# Minibinder design against a Thiobacillus SCP2 domain protein

The target is an SCP2 sterol-binding domain-containing protein from Thiobacillus sp.

Target sequence, which may cover only one domain: MKYASIALAAAAVFSTATHAATPMWSDEYTTQACETWNKDATLTTGLGDKWIKNDGGRGFKTIRIYRTECGEATQTEMKIVPKDGKAICEYGGAPKAAKMEYAFDYTMHATTEKWTEMGAGEYGPMKAMMFGRLKFVGPKVEAMTVMGPFETFLKLPGKIAGDKACPAK

Its site is mostly helical and rich in methionine. Met126, Met129, Met130 and Phe131 form one nonpolar stretch, alongside the positively charged Lys127 and Arg133. A second stretch holds Lys140, Val141, Met144, Thr145 and Met147.

Starting binder: QEVLTEEELEEIFDRIDPDTQSRMYSLVFAYYKAYNNGVTYSEETLRKEARKKDFDENEIQLILFMYKKFIKQ

Predicted structure:
């Protein structure tokens, strides 16, 4: 009888209620992506030298992201800044930048399915760009110089829970 | 030379070993950098340079496809 009570006490430590995931690349999702960026040495250190310094003297670079089928109006934004030799995400959420300058900045989009595939690591950024999985506007030569960190960025959907609903405008 | 479809080019890309892919990227990046500096090579010249680097005909078509993708973006 008492050993059954002990077993029930152990079983009472069961799963907590699950929380519904936010829409992929929504404002809240992109806030989480910004936090996850800052924990990743490949992103912070790998982009912390030449990449972050190509900024037009502004002190930051902007990345905008959306899912193609949800439309450009659903884009969200990450603001990346140099700090202590690293590329740090200072802001992630709704667009705030007054202007995109595509000599330095990026706007990226892919369908939900393609973001999921890249997040799972099914293919890298070169295949994604060559065969239409990923579209972006931004400095192509620069992106080619940082393929390792670029791949890590594309894998973020594999690390952050997001659902398939389109973000609310 | 038989013109490969995009699906066939993707199949070739998937079969190529990482070292060969790296050599392809280096060549494509070099020509794309030249394009950004106002130097456009003919398709014939690109094919000749790829042959000098021991790429086969399928790989050459893939190199040209990748280059065209970059200059159109």
């Amino acid at each position: 009888m008492k050993y059954a009570s002990i077993a029930l006490a152990a079983a009472a430590v069961f799963s907590t209620a699950t929380h519904a995931a936010t829409p992929m690349w929504s404002d809240e999702y992109t806030t989480q992506a910004c936090e996850t960026w800052n924990k990743d040495a490949t992103l912070t250190t790998g982009l912390g030298d030449k990449w972050i310094k190509n900024d037009g003297g502004r002190g930051f670079k902007t990345i905008r992201i959306y899912r193609t089928e949800c439309g450009e109006a659903t884009q969200t934004e990450m603001k990346i800044v140099p700090k202590d030799g690293k590329a740090i995400c200072e802001y992630g959420g709704a667009p705030k930048a007054a202007k995109m300058e595509y000599a330095f900045d990026y706007t990226m989009h892919a369908t939900t399915e393609k973001w999921t595939e890249m997040g799972a690591g099914e293919y890298g950024p070169m295949k994604a760009m060559m065969f239409g999985r990923l579209k972006f506007v931004g400095p192509k030569v620069e992106a080619m110089t940082v393929m390792g960190p670029f791949e890590t960025f594309l894998k973020l959907p594999g690390k952050i829970a997001g659902d398939k609903a389109c973000p609310a405008k | 030379q038989e013109v490969l479809t995009e699906e066939e080019l993707e199949e070739i890309f998937d079969r190529i070993d990482p070292d060969t892919q790296s050599r392809m990227y280096s060549l494509v990046f070099a020509y794309y950098k030249a394009y950004n500096n106002g130097v456009t090579y003919s398709e014939e010249t690109l094919r000749k340079e790829a042959r000098k680097k021991d790429f086969d005909e399928n790989e050459i078509q893939l190199i040209l496809f990748m280059y065209k993708k970059f200059i159109k973006q």

The binder has 73 residues, so every residue numbered above 100 here belongs to the target. Binder helix 1 faces Lys127 and Phe131, helix 2 reaches from Met126 to Val141, and helix 4 lies over Met130.

Nothing here has been measured: all structures and effects on binding are computed predictions. A script picks the mutations, and each mutant is made from and compared with the baseline, the best design up to that point.

## 1. E6F/Y32I

E6F/Y32I is predicted to be harmless, with no real gain or loss. Phe6 on helix 1 rests against the target's Phe131, as Glu6 does, so an aromatic ring there finds no new partner. On helix 2, Ile32 keeps the tyrosine's contact with Val141 but no longer reaches Lys140. The starting design remains the baseline.

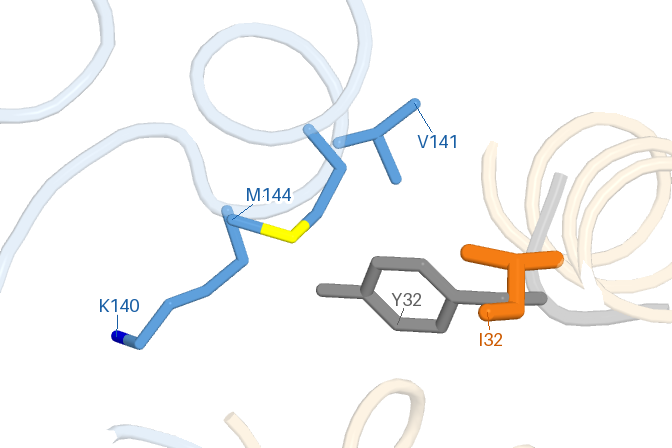
Y32I beside target Lys140, Val141 and Met144, with the old side chain in gray, the new one in orange and target residues in blue. In every panel, a dashed line is a polar contact in that particular model; the text follows the consensus of the predictions, so the two can differ.

## 2. F29W/F65T

This mutant, F29W/F65T, is predicted to be very harmful. The bulkier Trp29 keeps Met144 but trades Met126 for Val141. On helix 4, Phe65 covers Met130 and Phe131, whereas the small, polar Thr65 makes no lasting contact. Elsewhere, a few new contacts form around those two target residues, but binder Glu10 loses its salt bridge to Lys127. The changes suggest a shifted interface, which either mutation could cause. Neither is kept.

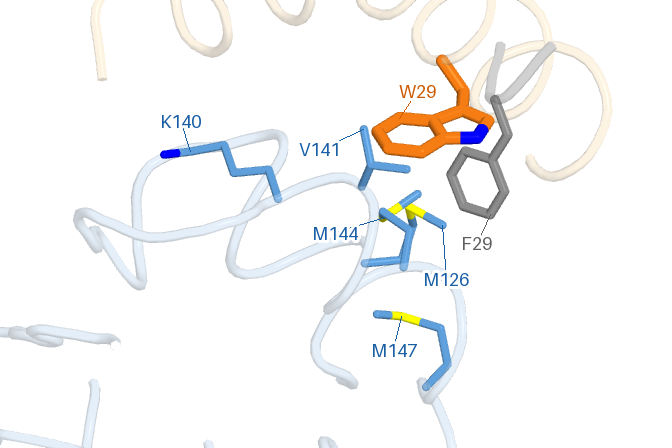
F29W with target Met126, Lys140, Val141, Met144 and Met147.

## 3. E6Y/E10Q

E6Y/E10Q is predicted to be harmful and is discarded. Tyr6 stays against Phe131 and adds a hydrogen bond to its backbone. Glu10 forms salt bridges with both Lys127 and Arg133, while the neutral Gln10 has only a hydrogen bond to Arg133 and the existing contact with Phe131. Removing two negative charges from a helix that faces a positive patch plausibly costs more than the new hydrogen bonds return.

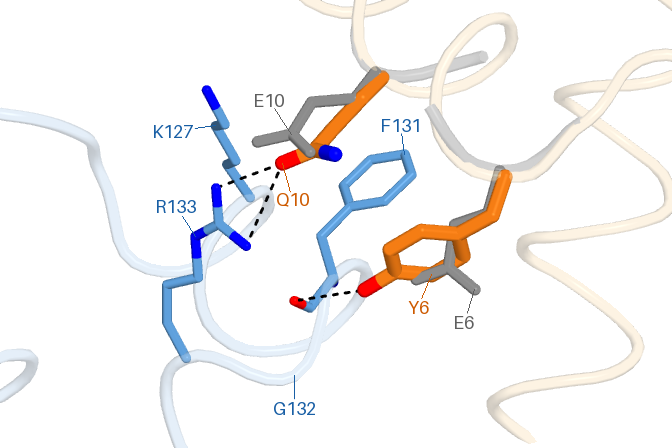
E6Y and E10Q with target Lys127, Phe131, Gly132 and Arg133.

## 4. Y25H/F70L

Together, Y25H/F70L are predicted to be helpful. His25 on helix 2 touches Met126 as the tyrosine does. On helix 4, Leu70 retains Met130 and Met144 but gives up the phenylalanine's contacts with Met126 and Lys140. Binder Asn36 also comes into contact with Val141. The smaller side chains may let the helices settle differently on the target, although their separate contributions are unknown. This mutant becomes the baseline.

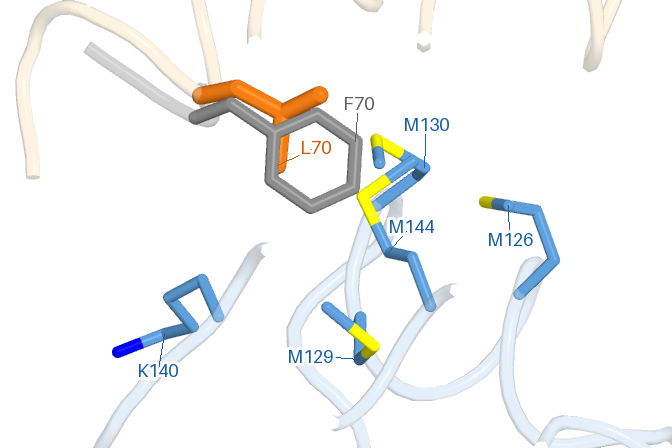
F70L among target Met126, Met129, Met130, Lys140 and Met144.

## 5. F29Y/Y32F

F29Y/Y32F is predicted to be helpful, and both mutations carry forward. In effect, a hydroxyl moves from one helix 2 ring to another. Each position keeps the partners it has in the baseline: Val141, Met144 and Thr145 for residue 29, and Lys140, Val141 and Met144 for residue 32.

The differences appear in their neighbors. His25 now lies against Met144 and hydrogen bonds to its backbone, and Lys33 reaches Val141. The benefit may therefore come from better seating of the whole helix.

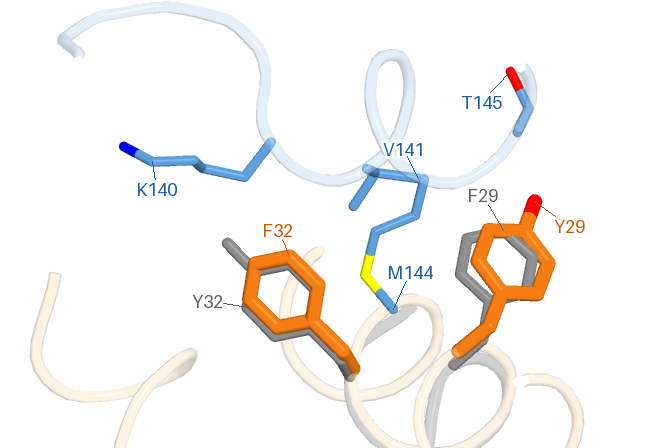
F29Y and Y32F facing target Lys140, Val141, Met144 and Thr145.

## 6. E10Q/L70I

The pair E10Q/L70I is predicted to be strongly harmful. Gln10 still touches Lys127 and Phe131, but a hydrogen bond to Arg133 again replaces the salt bridges. Ile70 meets the same methionines as Leu70, while binder Phe32 loses Met144. The missing charge is a likely cause, and isoleucine's branching near the backbone may also disturb the fit. The baseline stands.

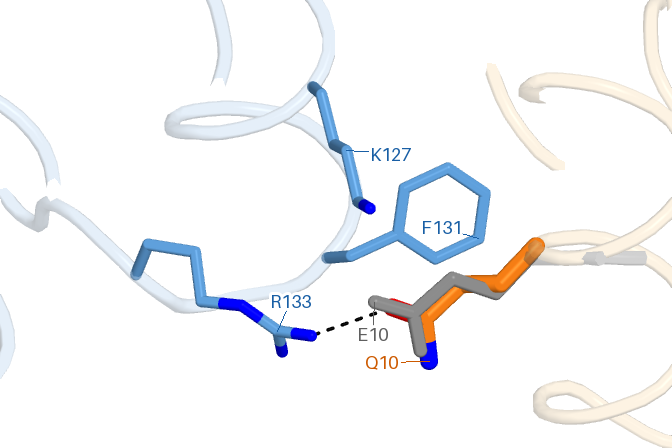
E10Q next to target Lys127, Phe131 and Arg133.

## 7. S22N/D56N

S22N/D56N is predicted to be harmless, leaving the design about level with the baseline. Neither position 22 on helix 2 nor position 56 in a loop makes lasting contact with the target, before or after mutation, which probably explains the lack of effect. The mutations are not retained.

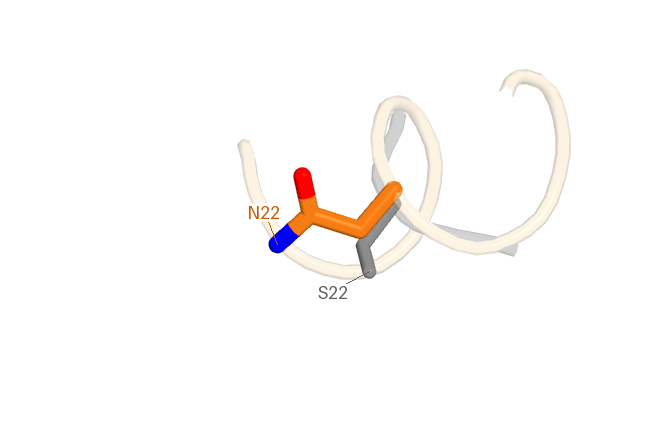
S22N, with no target residue near enough to be drawn.

## 8. Q21F/K68R

The Q21F/K68R mutant is predicted to be helpful. Gln21 on helix 2 has no stable partner, but Phe21 lies against Met126, and aromatic rings generally pair well with methionine's polarizable sulfur. His25 leaves Met126, and Phe65 regains a contact with Met130 seen in the starting design. Arg68 on helix 4, like the lysine, does not engage the target. Phe21 is thus the likelier contributor, though it is not tested alone. Both mutations join the baseline.

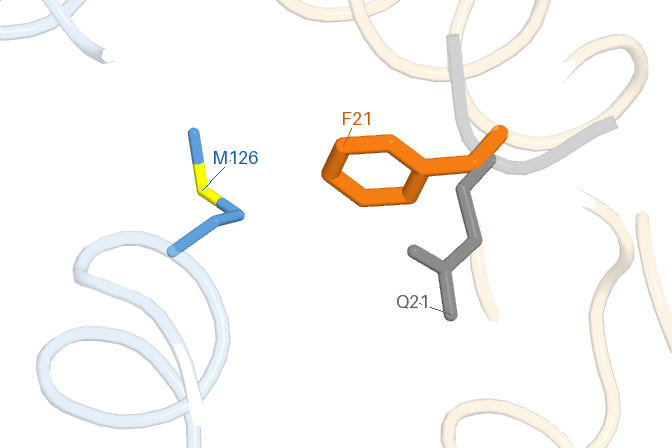
Q21F beside target Met126.

## 9. F65W/K69Y

F65W/K69Y is predicted to be very harmful, so the baseline is unchanged. Trp65 keeps Met130 and Phe131, and Tyr69 adds Met129 to the lysine's contact with Met130. Around them, Leu70 trades Met130 for Lys140, Phe13 picks up Met130, and Lys33 loses Val141. The mutated residues' own contacts do not explain the setback. Two larger side chains a turn apart on helix 4 may crowd their neighbors.

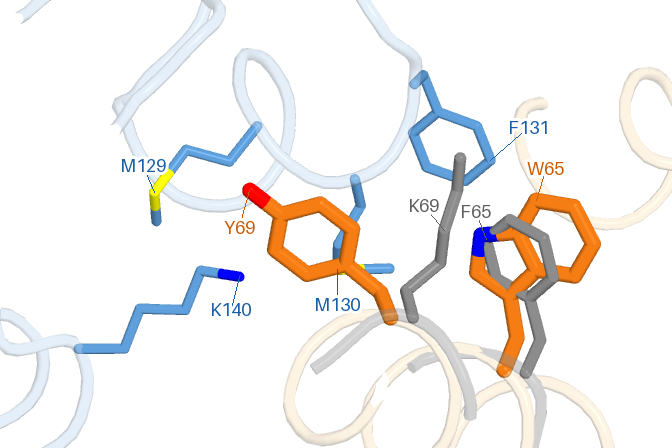
F65W and K69Y with target Met129, Met130, Phe131 and Lys140.

## 10. Y29H/I60V

Y29H/I60V is predicted to be harmless but brings no gain. His29 keeps Val141 and Met144, loses Thr145, and adds a hydrogen bond to the Val141 backbone, which may offset the smaller ring. Position 60 on helix 4 has no regular target contact as either isoleucine or valine. The baseline keeps Tyr29 and Ile60.

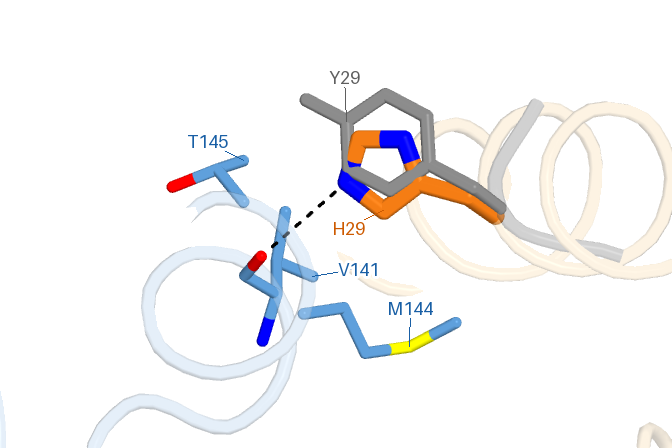
Y29H with target Val141, Met144 and Thr145.

## 11. F32K/K69P

Combining F32K/K69P is predicted to be severely harmful. Phe32 spans Lys140, Val141 and Met144, but Lys32 touches only Val141 and brings a positive charge toward Lys140. Pro69 loses Met130, and proline tends to distort helices. Despite some new contacts elsewhere, helix 2 also loses the His25 hydrogen bond and the contacts of Lys33 and Asn36 with Val141. Either mutation could be responsible, and both are dropped.

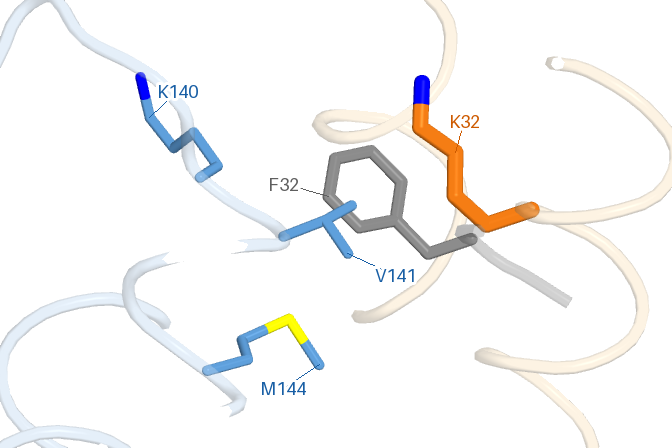
F32K facing target Lys140, Val141 and Met144.

## 12. D14Q/F65M

D14Q/F65M is predicted to be very harmful and is not kept. On helix 1, the Asp14 salt bridge to Lys127 becomes a hydrogen bond from Gln14, and Glu10 loses its bridge to the same lysine. Met65 holds Phe131 but not Met130. Binder Lys69 gains a hydrogen bond to the Met130 backbone, apparently too little to make up for the lost charge pairing and aromatic surface.

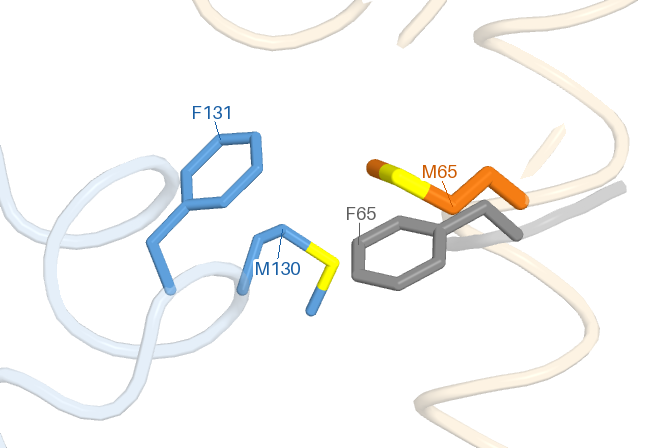
F65M beside target Met130 and Phe131.

## 13. H25Q/F65L

The effect of H25Q/F65L is predicted to be strongly harmful. Gln25 touches Met126 instead of Met144 and lacks the histidine's backbone hydrogen bond, even though glutamine can donate one. Leu65, like Met65, reaches Phe131 alone. This suggests that shape matters beyond polarity at one or both positions. The baseline stays as it is.

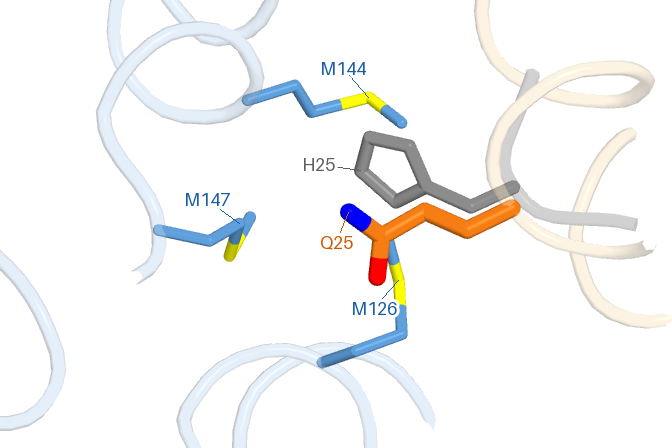
H25Q with target Met126, Met144 and Met147.

## 14. E10R/Y29F

E10R/Y29F is predicted to be highly harmful. Arg10 still touches Phe131, but it forfeits the salt bridges and places a positive charge close to the target's Arg133. Phe29 keeps all of the tyrosine's partners, although Lys33 slips off Val141. Charge reversal is the more probable cause, in line with both E10Q mutants, but the lost hydroxyl may contribute. Neither mutation carries forward.

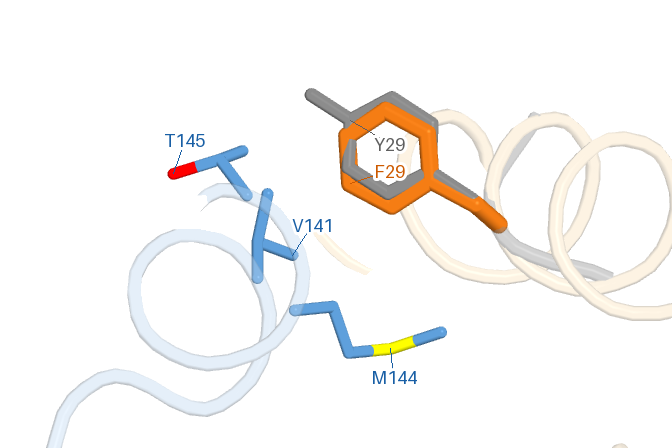
Y29F against target Val141, Met144 and Thr145.

## 15. E10I/F13D

The E10I/F13D mutant is predicted to be very harmful and is set aside. The complex cannot be modelled reliably, so the new contacts are unknown. In the baseline, Glu10 pairs with Lys127 and Arg133, and Phe13 sits among Met126, Lys127 and Phe131. Putting a nonpolar residue at the charged position and an acid at the nonpolar one plausibly mismatches helix 1 at both.

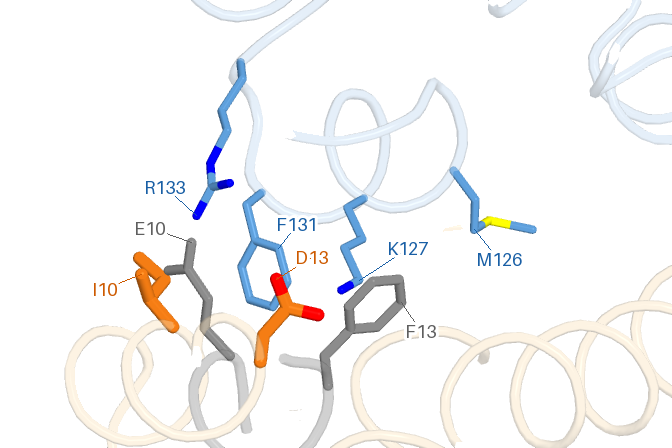
E10I and F13D with target Met126, Lys127, Phe131 and Arg133.

## 16. F13E/H25V

F13E/H25V is predicted to be severely harmful. Glu13 loses Met126 and Phe131, and it touches Lys127 without forming a salt bridge. Val25 contacts Met126 rather than Met144, and its side chain cannot hydrogen bond. An acid seems a poor substitute for the ring at 13 even beside a lysine, though the change at 25 may share the blame. The baseline is retained.

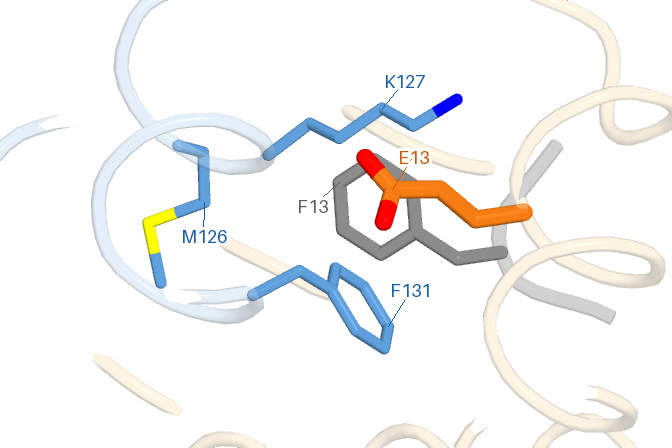
F13E among target Met126, Lys127 and Phe131.

## 17. F13V/F65V

The double valine mutant F13V/F65V is predicted to be very harmful. Val13 keeps Lys127 and Phe131 but loses Met126, and Val65 has no lasting target contact. Leu70 picks up Met126, while Glu10 parts from Lys127 and Lys33 from Val141. Valine is nonpolar, but probably too short to replace these rings, and it is less favorable in a helix. Neither mutation is kept.

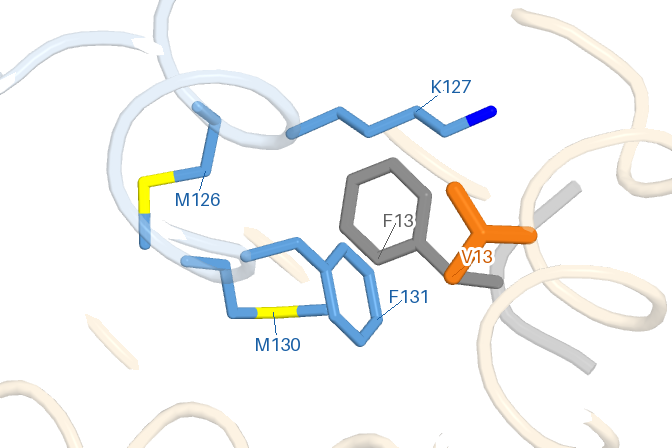
F13V with target Met126, Lys127, Met130 and Phe131.

## Final design

The best design is mutant 8, which carries Q21F/Y25H/F29Y/Y32F/K68R/F70L. It is predicted to be far better than the starting binder, and its interface is modelled with confidence.

Final sequence: QEVLTEEELEEIFDRIDPDTFSRMHSLVYAYFKAYNNGVTYSEETLRKEARKKDFDENEIQLILFMYRKLIKQ

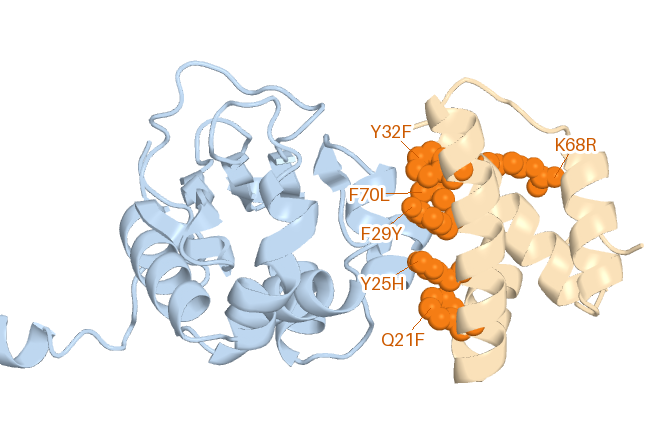
The final complex, with the target in pale blue, the binder in pale orange and side chains that differ from the start as orange spheres.

## What this target wants from a binder

Because the mutations come in pairs, preferences at single positions are inferences. On helix 1, the predictions favor acids at 10 and 14, with Glu10 bridging the target's Lys127 and Arg133 and Asp14 pairing with Lys127. They also favor phenylalanine at 13 and 65, which together cover Met126, Met130 and Phe131. Every mutant that replaces either ring is predicted to fare much worse.

On helix 2, the favored set is Phe21 against Met126, His25 hydrogen bonded to the Met144 backbone, and Tyr29 and Phe32 over Val141 and Met144, with histidine tolerated at 29. On helix 4, Met66, Lys69 and Leu70 complete the cover of Met130. Position 6 appears to accept phenylalanine, and the conservative changes at 22, 56 and 60, outside the interface, matter little.

The predictions argue against neutralizing or reversing the helix 1 acids, putting charged residues at 13 or 32, losing the hydrogen bond at 25, or placing proline in helix 4. Size appears to count as well: at 65 they favor phenylalanine over both the smaller side chains tried and the larger tryptophan.